# Tuning a minibinder against a YhcG N-terminal domain-containing protein

The target was a bacterial YhcG N-terminal domain-containing protein.

Target sequence: MKLEIKKDIYEEIHELLSKARQNIISNINSTMTKTYFLIGKRIVEEEQNGNKRAEYGKNLIKILSKKLTKEFGKGFSETNLEQMRKFFKVYGRGCCKLMIFIINL

Starting binder sequence: SPDDERSDKFTMRIIIKLFDEYEKRSKNPEVRRLAKAYKREAERVKRRVKDLSEKEFREKVDEFADKLFELKRLAQ

A model of the two together, with the target as the first chain:
Amino acid sequence: MKLEIKKDIYEEIHELLSKARQNIISNINSTMTKTYFLIGKRIVEEEQNGNKRAEYGKNLIKILSKKLTKEFGKGFSETNLEQMRKFFKVYGRGCCKLMIFIINL
Amino acid sequence: SPDDERSDKFTMRIIIKLFDEYEKRSKNPEVRRLAKAYKREAERVKRRVKDLSEKEFREKVDEFADKLFELKRLAQ
């Protein structure tokens, strides 16, 4: 004789908790994607406004990387900040489809 | 150029991550299946970015953006 096995209460609660964890992680990832875009935007804007201070322009990303790493930890290396800057320069102006998707996450 | 290649790879990492989120989070099995396939396609493009002209790469990015909008609609 075989009994039909229904999902028990533990499995239902486990599924609820797992989905909640995944939703939280996904919201963090979507927020960080928007944030990287906006960081790049602010770097580009600052460079455009600071063109008469050559040393400031050369050192902007280095200074930001040190300060952001100290306060927020990993993820703000000079290489990562340069990539955020370049991402905005390529896709942040006009009506780029990828940028529209990211903004409306 | 090496700077352009690095920037194009960064763009593809963003796109791949977005498809990965749909693959892992969507309740819709069709969305999960499509997202997995689109992620693999994006990974292939990422490996070959240096072989693409600027115009060809921008066209690929637009195609991936269309696929992301498709997944968003289906995932509702």

Nothing here was measured in a laboratory: the structures and the effects on binding were all predicted by computer.

## L18K

We begin in the binder's first helix, where L18K weakened predicted binding. The leucine had rested against the target's F101 and L105. With lysine there, the binder could not be placed reliably, so we have no new contacts to inspect. A charged amine was probably a poor match for those greasy neighbours. The starting design remained the current lead.

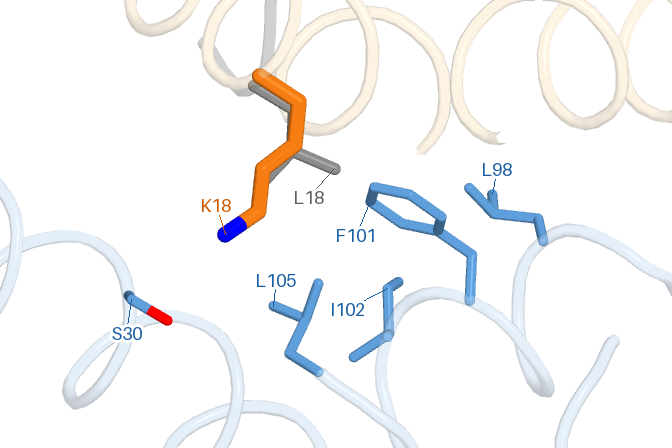
L18K near target residues F101 and L105, with the old side chain in gray, the new one in orange and the target's residues in blue. Here and below, any dashes link polar atoms that lie close in one sampled model; a bond that most other predictions lack is treated as absent in the text.

## F10M and L18V

This step paired F10M with L18V, both in helix 1, and predicted binding was weaker. The binder's F10 had lain against the target's Q83, M84 and F87, and its L18 against F101 and L105. Trading a ring for a flexible chain and shortening a leucine may have removed useful packing, but the modelled complex was too uncertain to tell, and neither mutation can be blamed alone. Both were dropped.

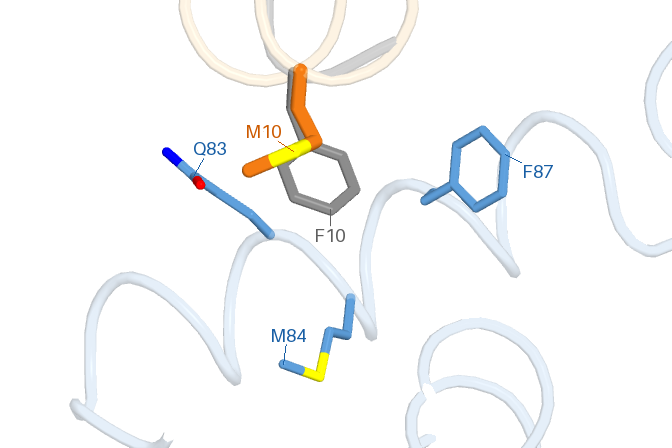
F10M, with the variant overlaid on the earlier design's pose, beside target residues Q83, M84 and F87.

## L68P

Over in helix 3, L68P made predicted binding much weaker. The leucine had contacted the target's F101, and the variant gave no dependable arrangement on the target. Remember that proline lacks the backbone NH that a helix uses for hydrogen bonding. It likely distorted the helix as well as removing a hydrophobic contact, and the current lead kept its leucine.

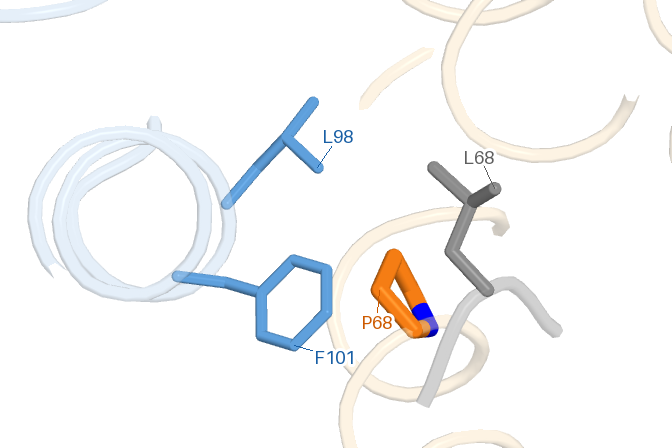
L68P with target residues L98 and F101.

## F10W

Back in helix 1, F10W gave much stronger predicted binding. Tryptophan preserved the phenylalanine's contacts with the target's Q83, M84 and F87, reached Y36 as well, and made a hydrogen bond to N80. Its larger ring system and its NH donor seem to have suited this partly aromatic, partly polar site.

The neighbours adjusted too. The binder's I14 and L18 settled against the target's T33, and the binder's K17 gained a backbone hydrogen bond to the target's N29. Hydrogen bonds from binder R13 to target Q83 and from binder E21 to target N29 disappeared. This design became the current lead.

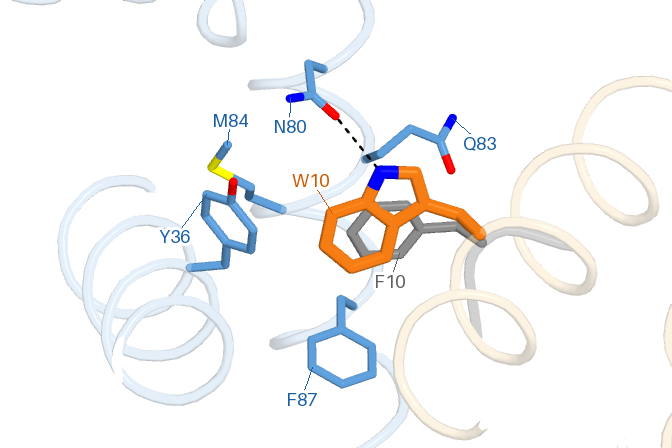
F10W among target residues Y36, N80, Q83, M84 and F87.

## D20N and R58F

With D20N in helix 1 and R58F in helix 3, predicted binding fell sharply. The binder's D20 had only grazed the target's N29, and asparagine found no lasting partner. At position 58, phenylalanine pressed against the target's V90 and Y91, which arginine had just brushed.

Now look farther away. Binder E21 regained its hydrogen bond to target N29, but the binder's W10, I14 and K17 lost their respective links to the target's N80, T33 and N29. Those losses may have outweighed the local gain, though we cannot say which mutation caused them. Neither was kept.

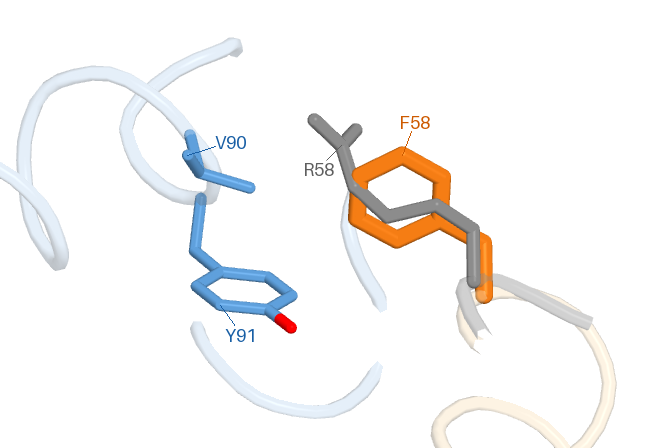
R58F beside target residues V90 and Y91.

## I14V

Predicted binding weakened with I14V, in helix 1. Isoleucine had sat against the target's T33 and Y36, whereas valine made only glancing contact with T33, F87 and I102. The binder also lost the hydrogen bonds from W10 to target N80 and from K17 to target N29, plus E21's packing against target N27. A single extra carbon apparently helped seat this stretch of helix, and isoleucine stayed.

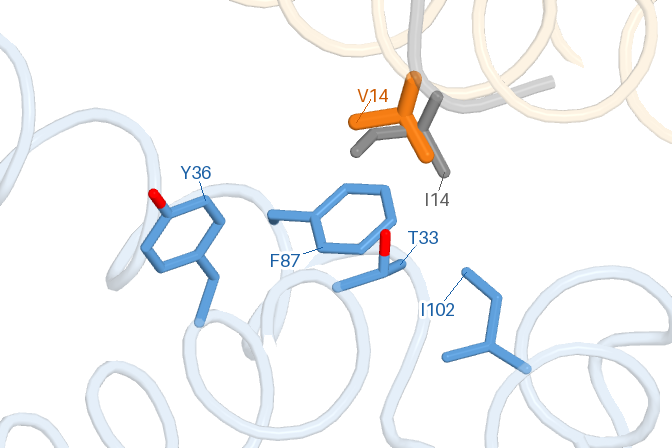
I14V with target residues T33, Y36, F87 and I102.

## I15L

One position along, I15L strengthened predicted binding. Leucine, an isomer of isoleucine, touched the target's L98 more lightly, and the binder's L18 lost its contact with the target's F101. So the contacts did not explain the gain. Leucine generally favors helices more than isoleucine does, which may have helped. The current lead now carried F10W and I15L.

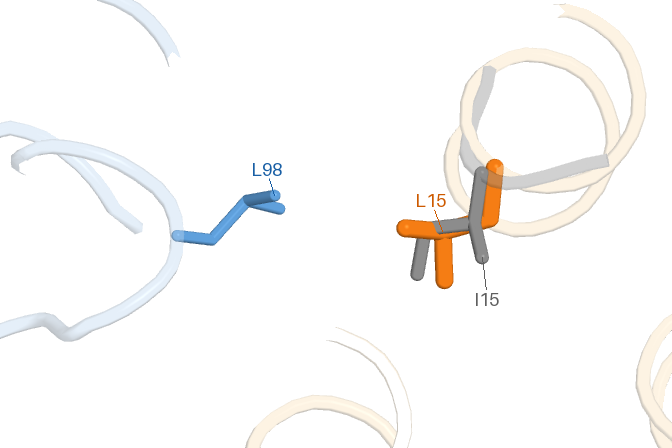
I15L next to target residue L98.

## E21L

Farther along helix 1, E21L left predicted binding far weaker. Glutamate had nestled against the target's S26, N27, N29 and S30, hydrogen bonding to the backbone of I28, N29 and S30 and to the S30 side chain. Leucine retained only packing with S26 and S30, and binder K17 lost its backbone bond to target N29.

The binder's L15 and L18 gained hydrophobic contacts, but these apparently could not replace the polar network. The mutation was discarded.

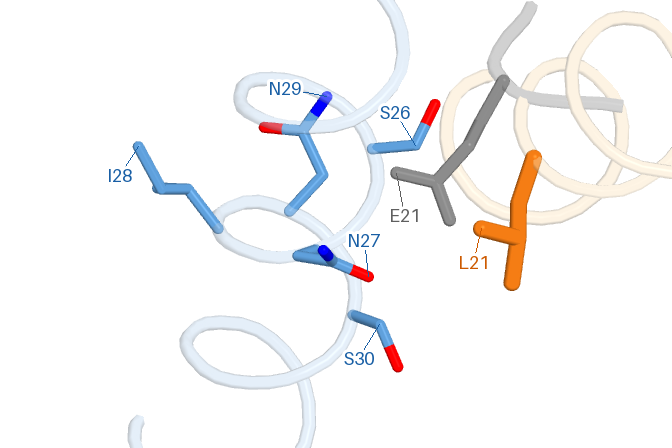
E21L alongside target residues S26, N27, I28, N29 and S30.

## W10F and F69N

This step combined the reversion W10F with F69N in helix 3, and binding was predicted to be weaker. Phenylalanine at position 10 still met the target's Q83, M84 and F87, but gave up Y36 and the hydrogen bond to N80. The binder's F69 had covered the target's I100 and F101, while asparagine scarcely reached F101.

A new salt bridge from binder D3 to target K86 and a hydrogen bond from binder R13 to target Q83 did not compensate. The result agreed with the earlier benefit of tryptophan, although the share due to F69N was not isolated. The current lead stood.

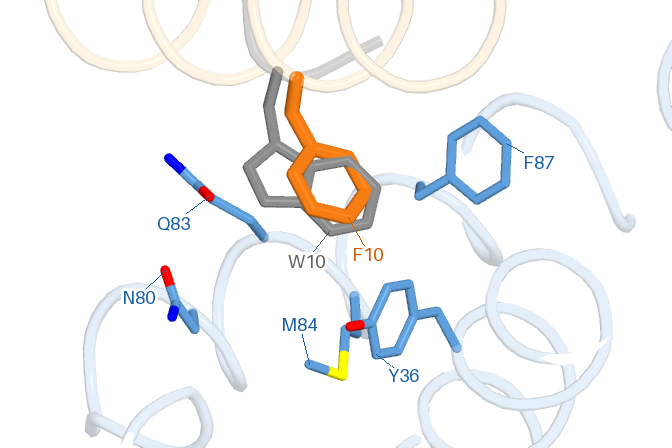
W10F among target residues Y36, N80, Q83, M84 and F87.

## T11Y

A large drop in predicted binding followed T11Y, in helix 1. Threonine had fitted against the target's F87 and Y91, and no trustworthy placement emerged with tyrosine. A reasonable inference is that the space beside those rings was too tight for another one. Threonine was retained.

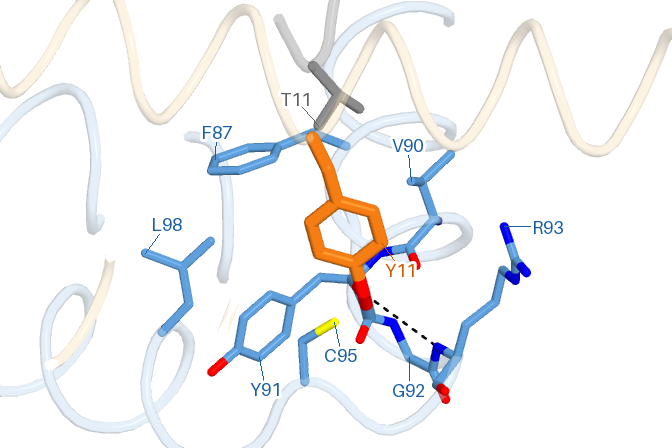
T11Y with nearby target residues, including F87, V90, Y91 and L98.

## S7F and K17G

Together, S7F and K17G in helix 1 produced stronger predicted binding. Serine had contacted only the target's K86, whereas phenylalanine spread across Q83, K86, F87, V90 and Y91. Glycine gave up the lysine's packing against the target's N29 but kept the backbone hydrogen bond, which needs no side chain. Meanwhile, binder L18 picked up target S30, and binder R6 eased away from target Q83.

Covering more hydrophobic surface is a plausible explanation, but this step did not separate the two mutations. Both joined the current lead.

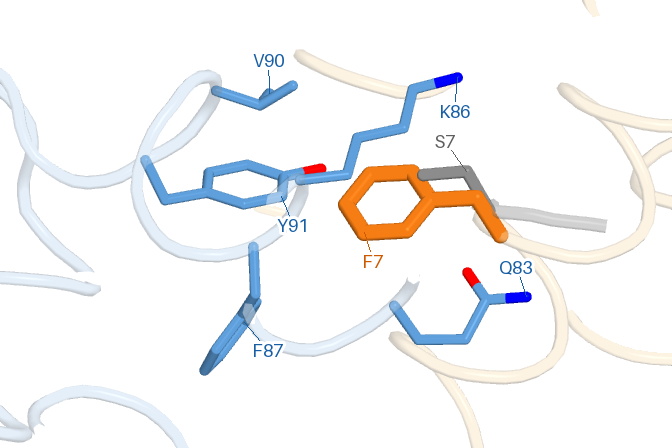
S7F with target residues Q83, K86, F87, V90 and Y91.

## F7Y

Adding a hydroxyl to that ring, through F7Y, weakened predicted binding greatly. Tyrosine held on to the target's Q83 and K86 but lost F87, V90 and Y91. The binder's R58 also came away from target V90 and Y91, although its W10 gained a hydrogen bond to target Q83. Perhaps the hydroxyl was too polar or too bulky to sit where the plain ring had been. Phenylalanine stayed.

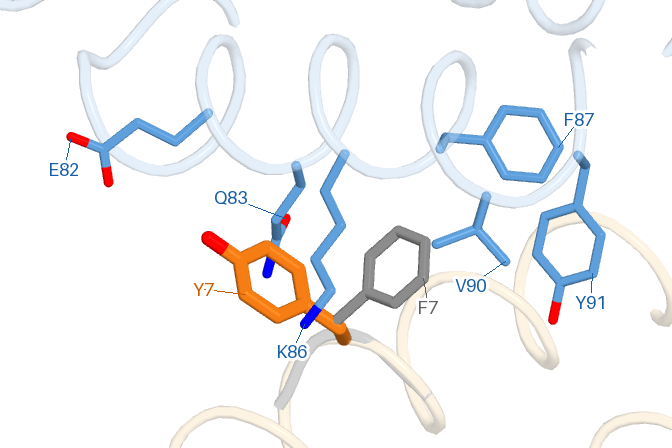
F7Y near target residues Q83, K86, F87, V90 and Y91.

## F7E and F69N

The pair F7E and F69N, in helices 1 and 3, lowered predicted binding strength. Glutamate formed a salt bridge with the target's K86 but lost the ring's other contacts. Notice that the binder's D4 lost its own bridge to K86, so one charge pair merely replaced another. Asparagine at 69 again lost target I100 and only skimmed F101. Either loss of aromatic packing could have mattered, and the pair was set aside.

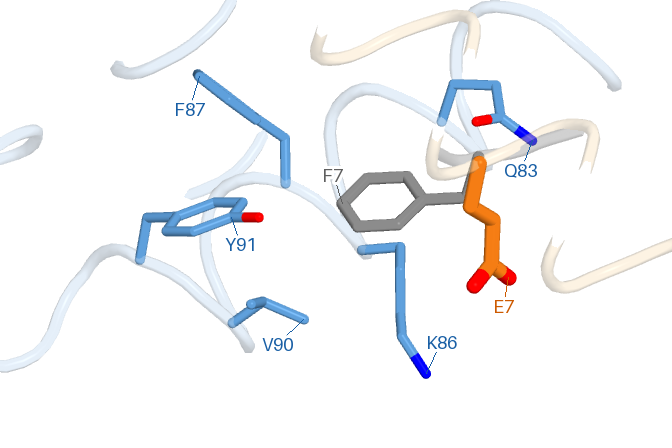
F7E beside target residues Q83, K86, F87, V90 and Y91.

## R6N

Near the start of helix 1, R6N left predicted binding essentially unchanged. Arginine had made only faint contact with the target's T79 and Q83, and asparagine was similarly loose against Q83. There was presumably little to lose here, and the current lead kept arginine.

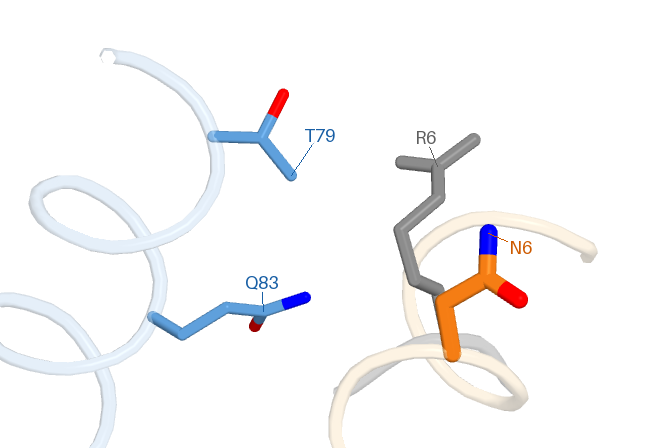
R6N near target residues T79 and Q83.

## D4N

Predicted binding was about the same after D4N, also in helix 1. The salt bridge to the target's K86 became a hydrogen bond, and binder E21 gained a hydrogen bond to the backbone of target I28. A neutral polar partner for the lysine seemed sufficient, but the mutation was not carried forward.

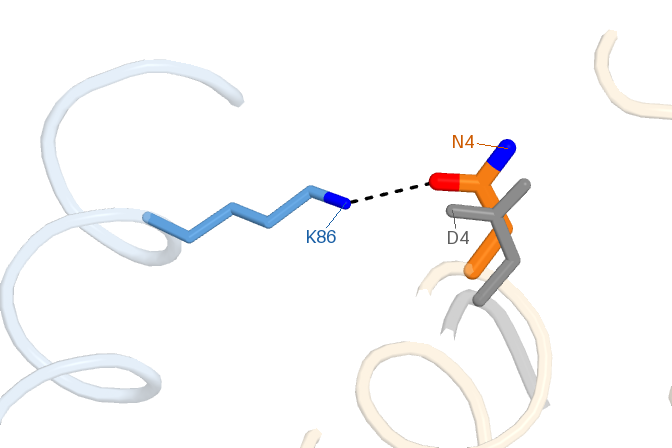
D4N beside target residue K86.

## E21Q

The helix 1 mutation E21Q made no appreciable difference to predicted binding. Glutamine had a smaller footprint than glutamate, but still touched the target's S26 and hydrogen bonded to the backbone and side chain of S30. Binder K72 also gained a hydrogen bond to the backbone of target N104. Set beside E21L, this suggested that hydrogen bonding mattered more here than charge. Glutamate remained.

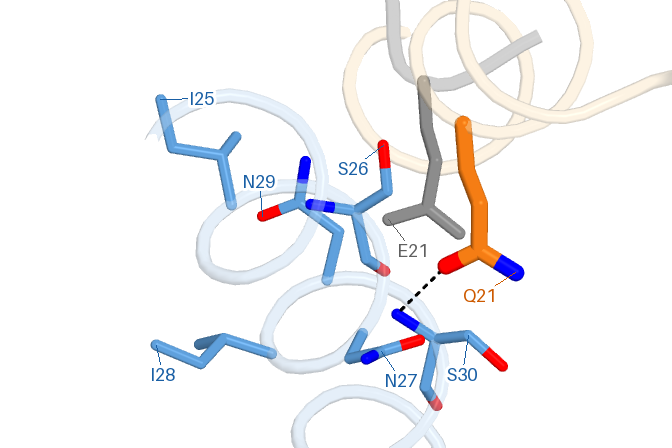
E21Q alongside target residues I25 through S30.

## What the predictions favored

The best design overall carried S7F, F10W, I15L and K17G. Its predicted binding was much stronger than that of the starting design, and its interface was modelled with confidence.

Final binder sequence: SPDDERFDKWTMRILIGLFDEYEKRSKNPEVRRLAKAYKREAERVKRRVKDLSEKEFREKVDEFADKLFELKRLAQ

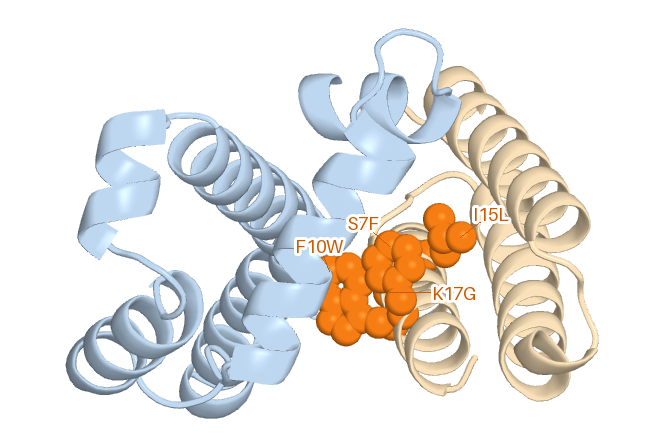
The whole final complex, with the target in pale blue, the binder in pale orange and the side chains that differ from the start as orange spheres.

So what did this target want? Along binder helix 1, the predictions favored tryptophan at 10, combining broad packing with a hydrogen bond to target N80, and phenylalanine at 7, against target F87, V90 and Y91. They favored compact threonine at 11, isoleucine at 14, leucines at 15 and 18, and glutamate or glutamine at 21 to hydrogen bond with target S30. Binder positions 4 and 6 tolerated asparagine, and glycine served at 17 alongside S7F. On helix 3, the binder's L68 and F69 supplied hydrophobic cover around target F101.

The predictions argued against lysine at binder position 18, leucine at 21, tyrosine at 7 or 11, a shorter side chain at 14, and proline at 68. Above all, they favored hydrophobic packing that fitted the available space while preserving the hydrogen bonds to the target's N80, N29 and S30.